Substitutions in a nanobody directed at a fructose-specific IIA protein

A loop methionine, its hydrophobic side chain flanked by serine and aspartate, was the most distinctive residue of the site examined here. The site, which also took in helices and a glycine-rich loop, lay on the fructose-specific IIA component of the phosphotransferase system (PTS) from Halanaerobium. All structures and binding outcomes below were model outputs, and none was measured.

Target sequence: MKITEMIDKNLIDLDLNIDNKTDALSKIVHLLKKEDKIKSEDKFLAKIIEREREGSTGFGRGIAVPHGKSETVNELSLAIVRLNKGIEYHSMDGRKVNLIFMVADYQGYSPEYLKLVSKLVSWLRDNEFREDLLSAENKSEFFELFRKKEESL

Starting nanobody (VHH) sequence: EVQLLESGGGLVQPGGSLRLSCAASGFPIFFYAMSWVRQAPGKGPEWVSGIYLFGGFTYYADSVKGRFTISRDNSKNTLYLQMNSLRAEDTAVYYCARILDGRNPLNYKYRGQGTLVTVSS

Folding the sequences together gives this model.
Amino acid sequence: MKITEMIDKNLIDLDLNIDNKTDALSKIVHLLKKEDKIKSEDKFLAKIIEREREGSTGFGRGIAVPHGKSETVNELSLAIVRLNKGIEYHSMDGRKVNLIFMVADYQGYSPEYLKLVSKLVSWLRDNEFREDLLSAENKSEFFELFRKKEESL
Amino acid sequence: EVQLLESGGGLVQPGGSLRLSCAASGFPIFFYAMSWVRQAPGKGPEWVSGIYLFGGFTYYADSVKGRFTISRDNSKNTLYLQMNSLRAEDTAVYYCARILDGRNPLNYKYRGQGTLVTVSS
Repeated sequence: MKITEMIDKNLIDLDLNIDNKTDALSKIVHLLKKEDKIKSEDKFLAKIIEREREGSTGFGRGIAVPHGKSETVNELSLAIVRLNKGIEYHSMDGRKVNLIFMVADYQGYSPEYLKLVSKLVSWLRDNEFREDLLSAENKSEFFELFRKKEESL
Repeated sequence: EVQLLESGGGLVQPGGSLRLSCAASGFPIFFYAMSWVRQAPGKGPEWVSGIYLFGGFTYYADSVKGRFTISRDNSKNTLYLQMNSLRAEDTAVYYCARILDGRNPLNYKYRGQGTLVTVSS
């Protein structure tokens, strides 16, 4: 499965001015609800917060990958937000987070979920790719970076 | 129930090697940040190494960088610490932990019972 088939431009929101983790997570969950990826904003947010309490989902290098399993998820979905200023996310490298990839899954750890996160993580290890994502001017350019990355493999 | 069980400790000469294992149950380690912490006799805990969720980046304390390697085997749900070029100051009880707060890697949600590593000639 290609990551670009999982990415929906309507689930990308760039240049946000949010200054804390809770508000960032709430905004992303709202985006999922707005796009009908989840049945209940409150129930899914609770699952995201529940997971965060089990240990930060900060990935390092300014990235976080919050995720949740809930029966209220309609389909495996990826929502992406980029923040203008980094927020405290309690990542092990001590860096603030600018780029958040939220994964919503109704089954929890499905084969498709594992493929999505494994490929995404392998790409996010590339410094140049991360810098390109941070400097993209709009959603179309942002999405194109993923498409180009997938084609070069 | 979350459980972490460390093993692989023992007596080793300076310059020697050991591989520690941490068998995890009750959660899939791939989805959590994990670390190794050590506590030397009569001293406070010291963070040693960490690995991010999803097989992400690895991090090391300056005192072990270049000598120790953290890794995991998701199929066995097991975390490892390969320790090379061991020194007397590496003598400690080693614990694996599921990290709660990355800003304070000694702030863990779960920790095992530990495995003793003694580096002595």

Residues were numbered sequentially along each chain, not by an antibody scheme. Each design was made from, and compared with, the best one so far, termed the current lead.

Design 1. Binding was assessed for Tyr110 to Phe in the binder's CDR3; the variant was predicted to bind about as strongly as the starting nanobody. The tyrosine had only grazed target Glu54, and phenylalanine made no persistent contact, so the hydroxyl appeared to contribute little. The starting nanobody remained the current lead.

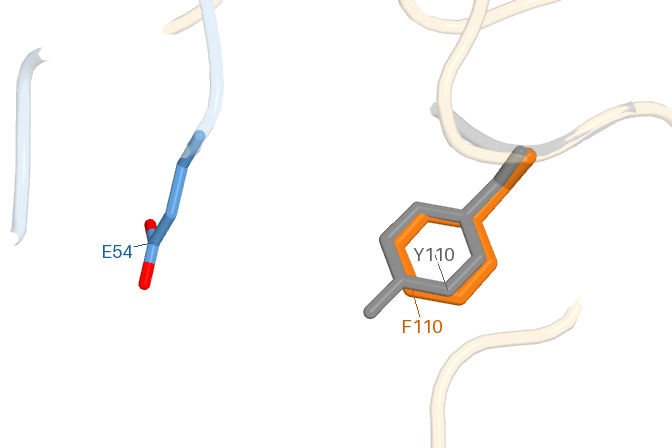
Binder Tyr110 to Phe is shown with target Glu54, with the old side chain in gray, the new one in orange and the target in blue. Here and below, any dashes link polar atoms that lie close in one sampled model; the discussion ignores those that don't recur across predictions.

Design 2. With Phe31 to Pro in CDR1, Tyr52 to Ile in CDR2 and Arg103 to Pro in CDR3, the variant was outperformed in predicted binding by the current lead, which was retained. Pro31 kept a backbone hydrogen bond to target Arg51 but lost the ring's packing against target Tyr109, Tyr113 and Leu114. Ile52 still touched target Phe59 and Met92, without tyrosine's hydrogen bonds, and Pro103 gave up a salt bridge to target Glu88. The decline could not be assigned to any one substitution.

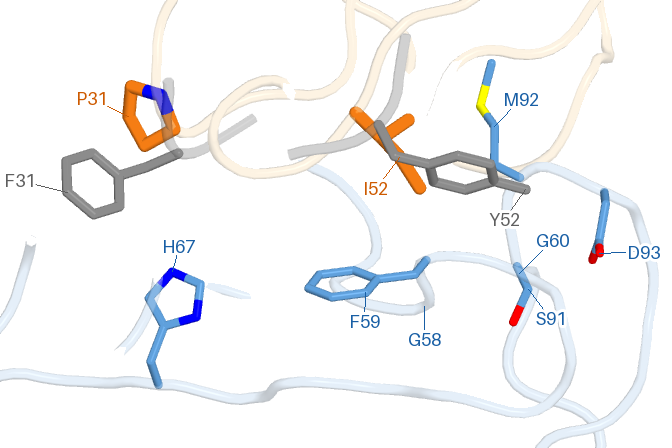
Binder Tyr52 to Ile and Phe31 to Pro are shown with target residues including Phe59, His67, Met92 and Asp93.

Design 3. Tyr52 to Met and Gly56 to Met in CDR2, with Gly102 to Ser in CDR3, seemed to do little to modelled binding and were not kept. Met52 lost the hydrogen bonds to the backbone of target Met92 and Asp93. Met56 lay against target Phe59, Val121, Leu124 and Arg125, where glycine had made scant contact. Ser102 extended glycine's hydrogen bonding from the backbone of target His90 to that of Ser91 and Met92. Gains and losses may have cancelled.

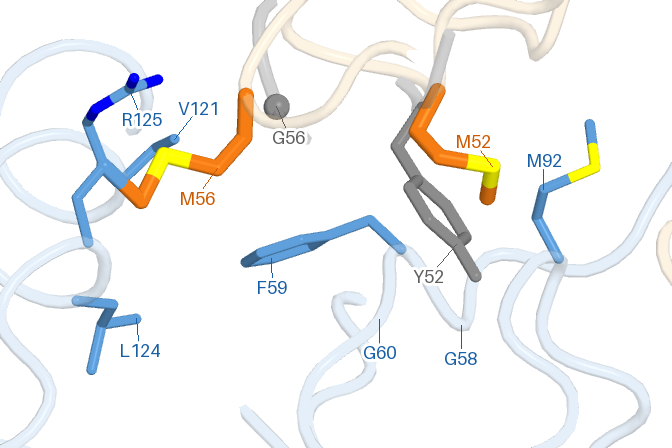
Binder Tyr52 to Met and Gly56 to Met are shown with target residues including Phe59, Met92, Val121 and Arg125.

Design 4. The variant carrying Leu100 to Ile in CDR3 was computed to bind about as well as the current lead, which stayed in place. Leucine's packing against target Glu54 disappeared, but the main-chain hydrogen bond with target Ser56 survived. This position probably contributed mainly through its backbone.

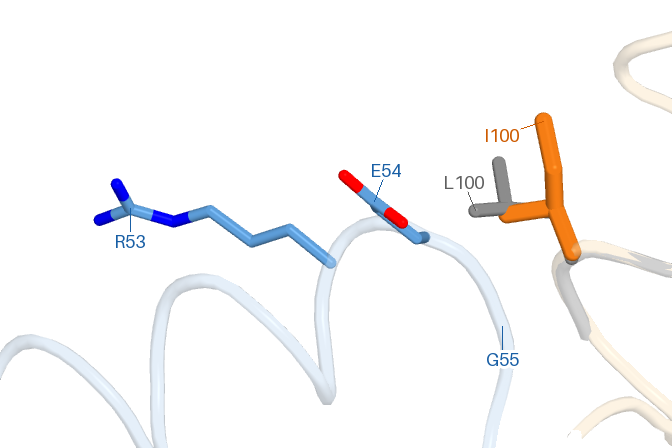
Binder Leu100 to Ile is shown with target Arg53, Glu54 and Gly55.

Design 5. When Tyr59 to His was introduced in CDR2, the current lead was roughly matched in predicted binding and was retained. The shorter ring still rested on target Asp93 but no longer hydrogen-bonded to it, suggesting that this bond was dispensable here.

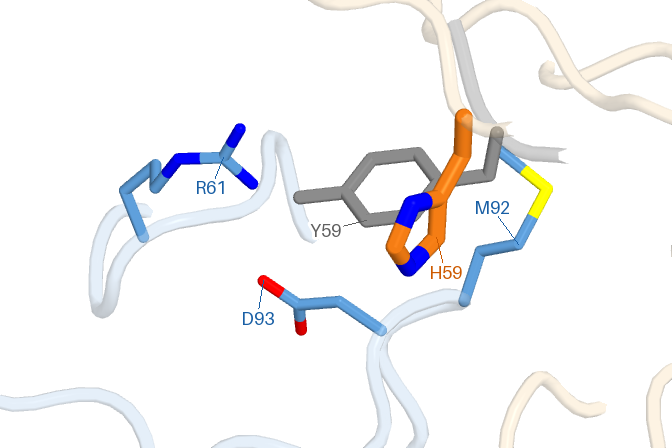
Binder Tyr59 to His is shown with target Arg61, Met92 and Asp93.

Design 6. Phe31 to Leu in CDR1, Leu53 to Pro in CDR2 and Asp101 to Ser in CDR3 together appeared neutral for computed binding and were set aside. Leu31 kept the contacts with target Arg51 and Tyr109 but not those with Tyr113 and Leu114. Pro53 lost the packing against target Thr57, and Ser101 touched target His90 without aspartate's hydrogen bond. Binder Arg103 also lost its salt bridge to target Glu88. The contacts did not explain why these losses were tolerated.

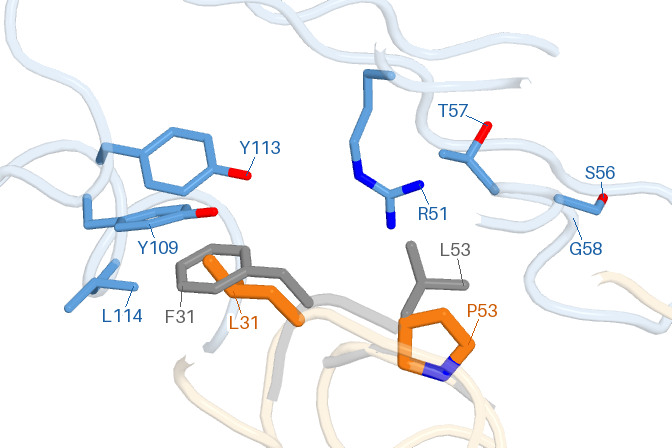
Binder Phe31 to Leu and Leu53 to Pro are shown with target residues including Arg51, Thr57, Tyr109 and Tyr113.

Design 7. Binding was assessed for Ile99 to Pro in CDR3; the variant was predicted to bind more strongly than the current lead and replaced it. Isoleucine had packed against target Met92, whereas proline only brushed target Glu54, Gly55 and Met92. Binder Phe57 gained contact with target Gly60, while binder Arg103 left target His90. These exchanges offered no clear explanation, but proline restricts the backbone and may have steadied CDR3 in a suitable conformation.

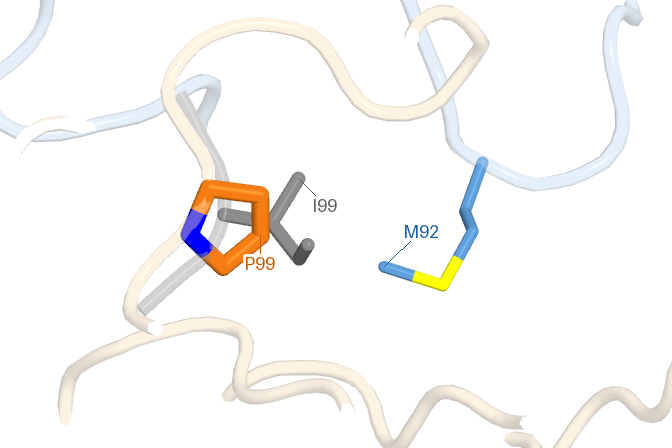
Binder Ile99 to Pro is shown with target Met92.

Design 8. With Tyr52 to Ala in CDR2, the current lead was far outperformed in modelled binding, and the substitution was carried forward. Tyrosine had covered target Gly58, Phe59, Gly60 and Met92 and hydrogen-bonded to the backbone of Met92 and Asp93. Alanine touched only target Phe59. However, binder Tyr59 traded its bond to target Asp93 for one to the target Phe59 backbone and settled against target Met92, whose backbone also bonded to binder Arg103. The bulky ring at position 52 had plausibly kept other binder residues from fitting these target loops.

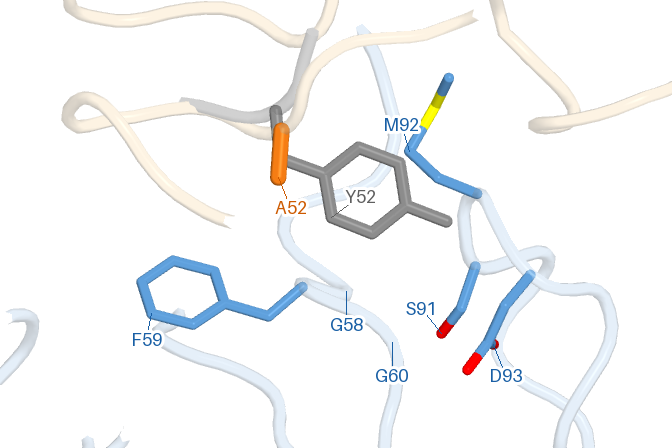
Binder Tyr52 to Ala is shown with target Gly58, Phe59, Gly60, Ser91, Met92 and Asp93.

Design 9. Pro28 to Ile in CDR1 seemed to make little difference to predicted binding and was not adopted. Proline had rested against target Tyr109, whereas isoleucine found no lasting partner. That contact was therefore probably a minor one.

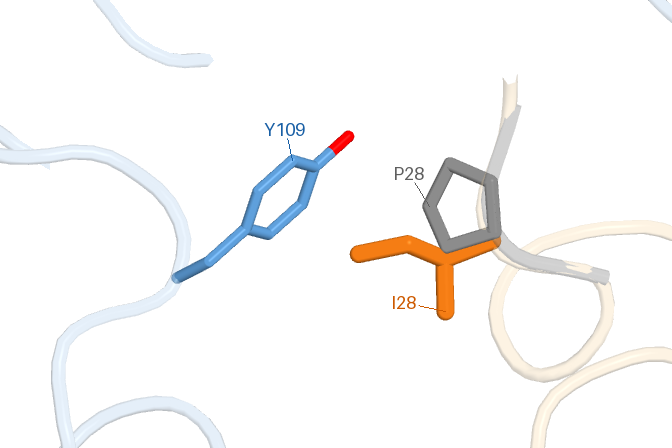
Binder Pro28 to Ile is shown with target Tyr109.

Design 10. The variant combining Ala33 to Ser in CDR1, Ala52 to Thr in CDR2 and Asp101 to Ser in CDR3 was computed to bind more strongly and became the current lead. Thr52 kept alanine's contact with target Phe59, hydrogen-bonded to that residue's backbone and reached target Met92, as did binder framework residue Trp47. Ser33 only skimmed target Met92, against which alanine had packed, and Ser101 lost the hydrogen bond to target His90. Threonine, offering a hydroxyl and a methyl group in little space, was a plausible source of the gain, but its effect was not isolated.

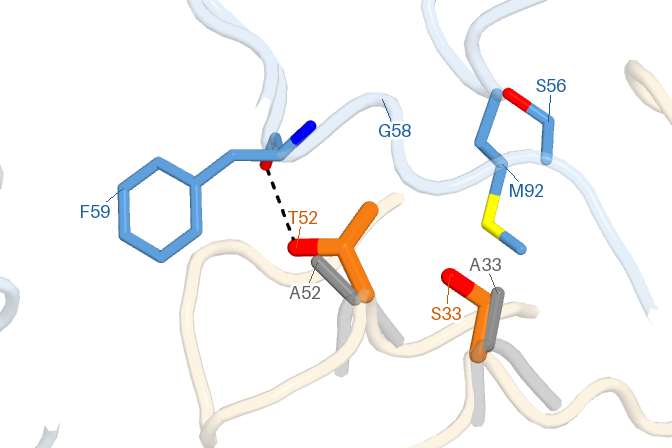
Binder Ala52 to Thr and Ala33 to Ser are shown with target Ser56, Gly58, Phe59 and Met92.

Design 11. When Ser33 to Asn in CDR1 was combined with Phe54 to His and Gly56 to Arg in CDR2, the current lead remained by far the better predicted binder. Phe54 had nestled against target Val65, His67, Val117 and Val121, of which the more polar histidine retained only Val117. Arg56 hydrogen-bonded to target Ser118 but brought a positive charge close to target Arg125. Asn33 added a bond to the backbone of target Ser56. Lost hydrophobic packing and charge repulsion were both possible causes and could not be separated.

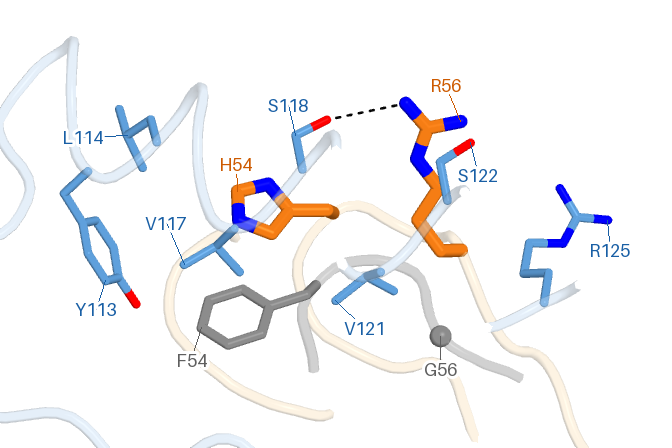
Binder Phe54 to His and Gly56 to Arg are shown with target residues including Val117, Ser118, Val121 and Arg125.

Design 12. Arg98 to Lys in CDR3 appeared to leave modelled binding much the same and was not kept. Lysine preserved the salt bridge with target Glu54 but lost arginine's hydrogen bond to its backbone. Either cationic side chain seemed adequate.

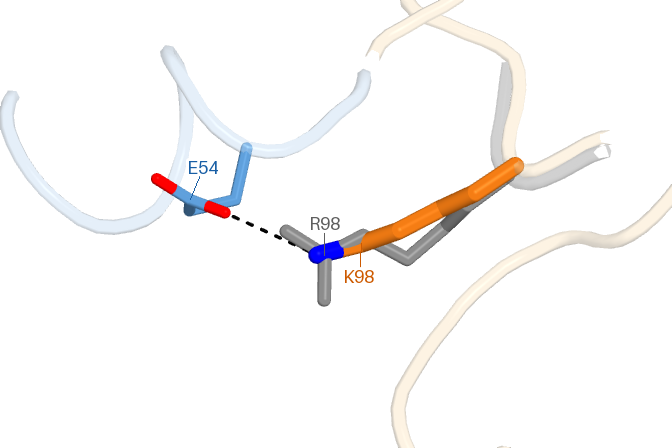
Binder Arg98 to Lys is shown with target Glu54.

Design 13. Binding was assessed for Lys109 to Asn in CDR3; the variant was predicted to be about level with the current lead, which was retained. Asparagine still touched target Glu54, but the salt bridges to it from binder positions 109 and 98 were lost. A new hydrogen bond from binder Tyr32 to the same glutamate may have compensated, or the ion pairs may have contributed little.

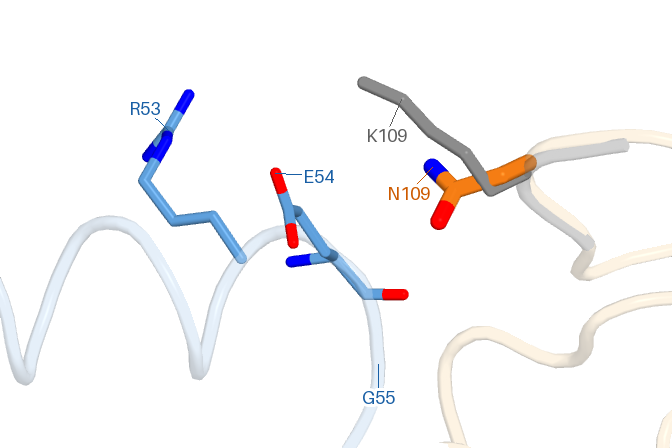
Binder Lys109 to Asn is shown with target Arg53, Glu54 and Gly55.

Design 14. With Phe31 to Met in CDR1, the current lead was approximately matched in computed binding and stayed in place. Methionine kept the backbone bond to target Arg51 and the packing against target Tyr109 and Tyr113, though not Leu114. As with leucine earlier, a nonaromatic hydrophobic side chain appeared sufficient.

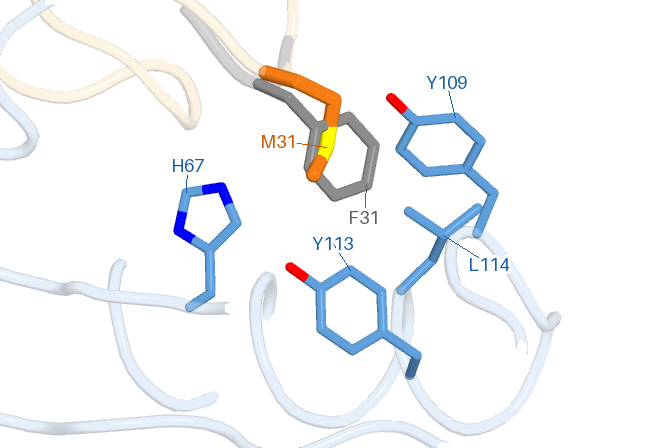
Binder Phe31 to Met is shown with target His67, Tyr109, Tyr113 and Leu114.

Design 15. Gly56 to His in CDR2 seemed to hurt predicted binding severely and was dropped. Histidine added packing against target Phe59, Val121, Ser122 and Arg125. However, binder positions 55 and 56 lost their backbone hydrogen bonds to target Arg125, and binder Phe54 lost contact with target His67. The rigid ring probably displaced this turn. Flexible methionine had bonded to target Arg125 through its backbone in design 3, albeit in a different background, so glycine did not appear strictly required.

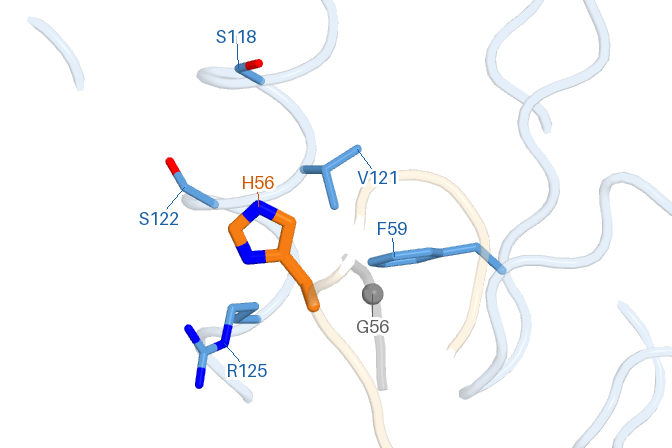
Binder Gly56 to His is shown with target Phe59, Ser118, Val121, Ser122 and Arg125.

Design 16. The variant carrying Thr52 to Tyr in CDR2 was predicted to bind far less strongly than the current lead and was not kept. Tyrosine regained its original contacts, including the bonds to the backbone of target Met92 and Asp93. Threonine's bond to target Phe59 disappeared, and binder Trp47 and Arg103 no longer packed against target Met92. As in design 8, the large ring apparently made its own contacts at the expense of the surrounding fit.

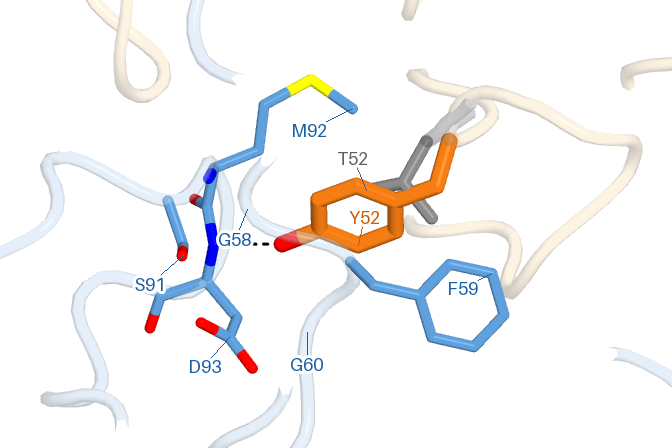
Binder Thr52 to Tyr is shown with target Gly58, Phe59, Gly60, Ser91, Met92 and Asp93.

Design 10 ranked highest overall. It differed from the starting nanobody by Ala33 to Ser, Tyr52 to Thr, Ile99 to Pro and Asp101 to Ser, and was predicted to bind far more strongly, through a confidently modelled interface.

Final sequence: EVQLLESGGGLVQPGGSLRLSCAASGFPIFFYSMSWVRQAPGKGPEWVSGITLFGGFTYYADSVKGRFTISRDNSKNTLYLQMNSLRAEDTAVYYCARPLSGRNPLNYKYRGQGTLVTVSS

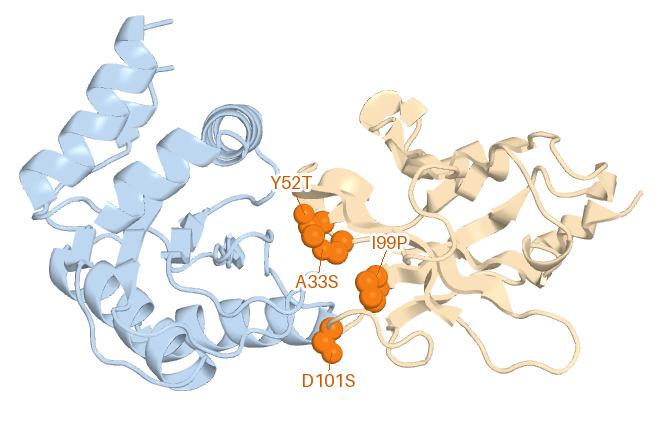
The final complex is shown with the target in pale blue, the binder in pale orange and the side chains that differed from the start as orange spheres.

Taken together, the predictions favored an interface carried largely by CDR2. Binder position 52, facing target Phe59 and Met92, did best with a small side chain, alanine or threonine. The best design also placed hydrophobic Phe54 against target Val65, His67, Val117 and Val121, while its Gly55 and Gly56 offered their backbones to target Arg125. In CDR3, the predictions favored proline at position 99, with the neighbouring main chain bonded to target Ser56 and His90. In CDR1, they accepted phenylalanine, methionine or leucine at position 31, beside target Tyr109. They were largely indifferent to the single substitutions at binder positions 28, 59, 98, 100, 109 and 110.

The clearest features to avoid, on the computed evidence, were tyrosine at binder position 52 and histidine at 56, each of which added direct contacts yet greatly weakened predicted binding. A polar replacement for binder Phe54, a positive charge beside target Arg125 and prolines at binder positions 31 and 103 were also suspect, although each was tested only in combination.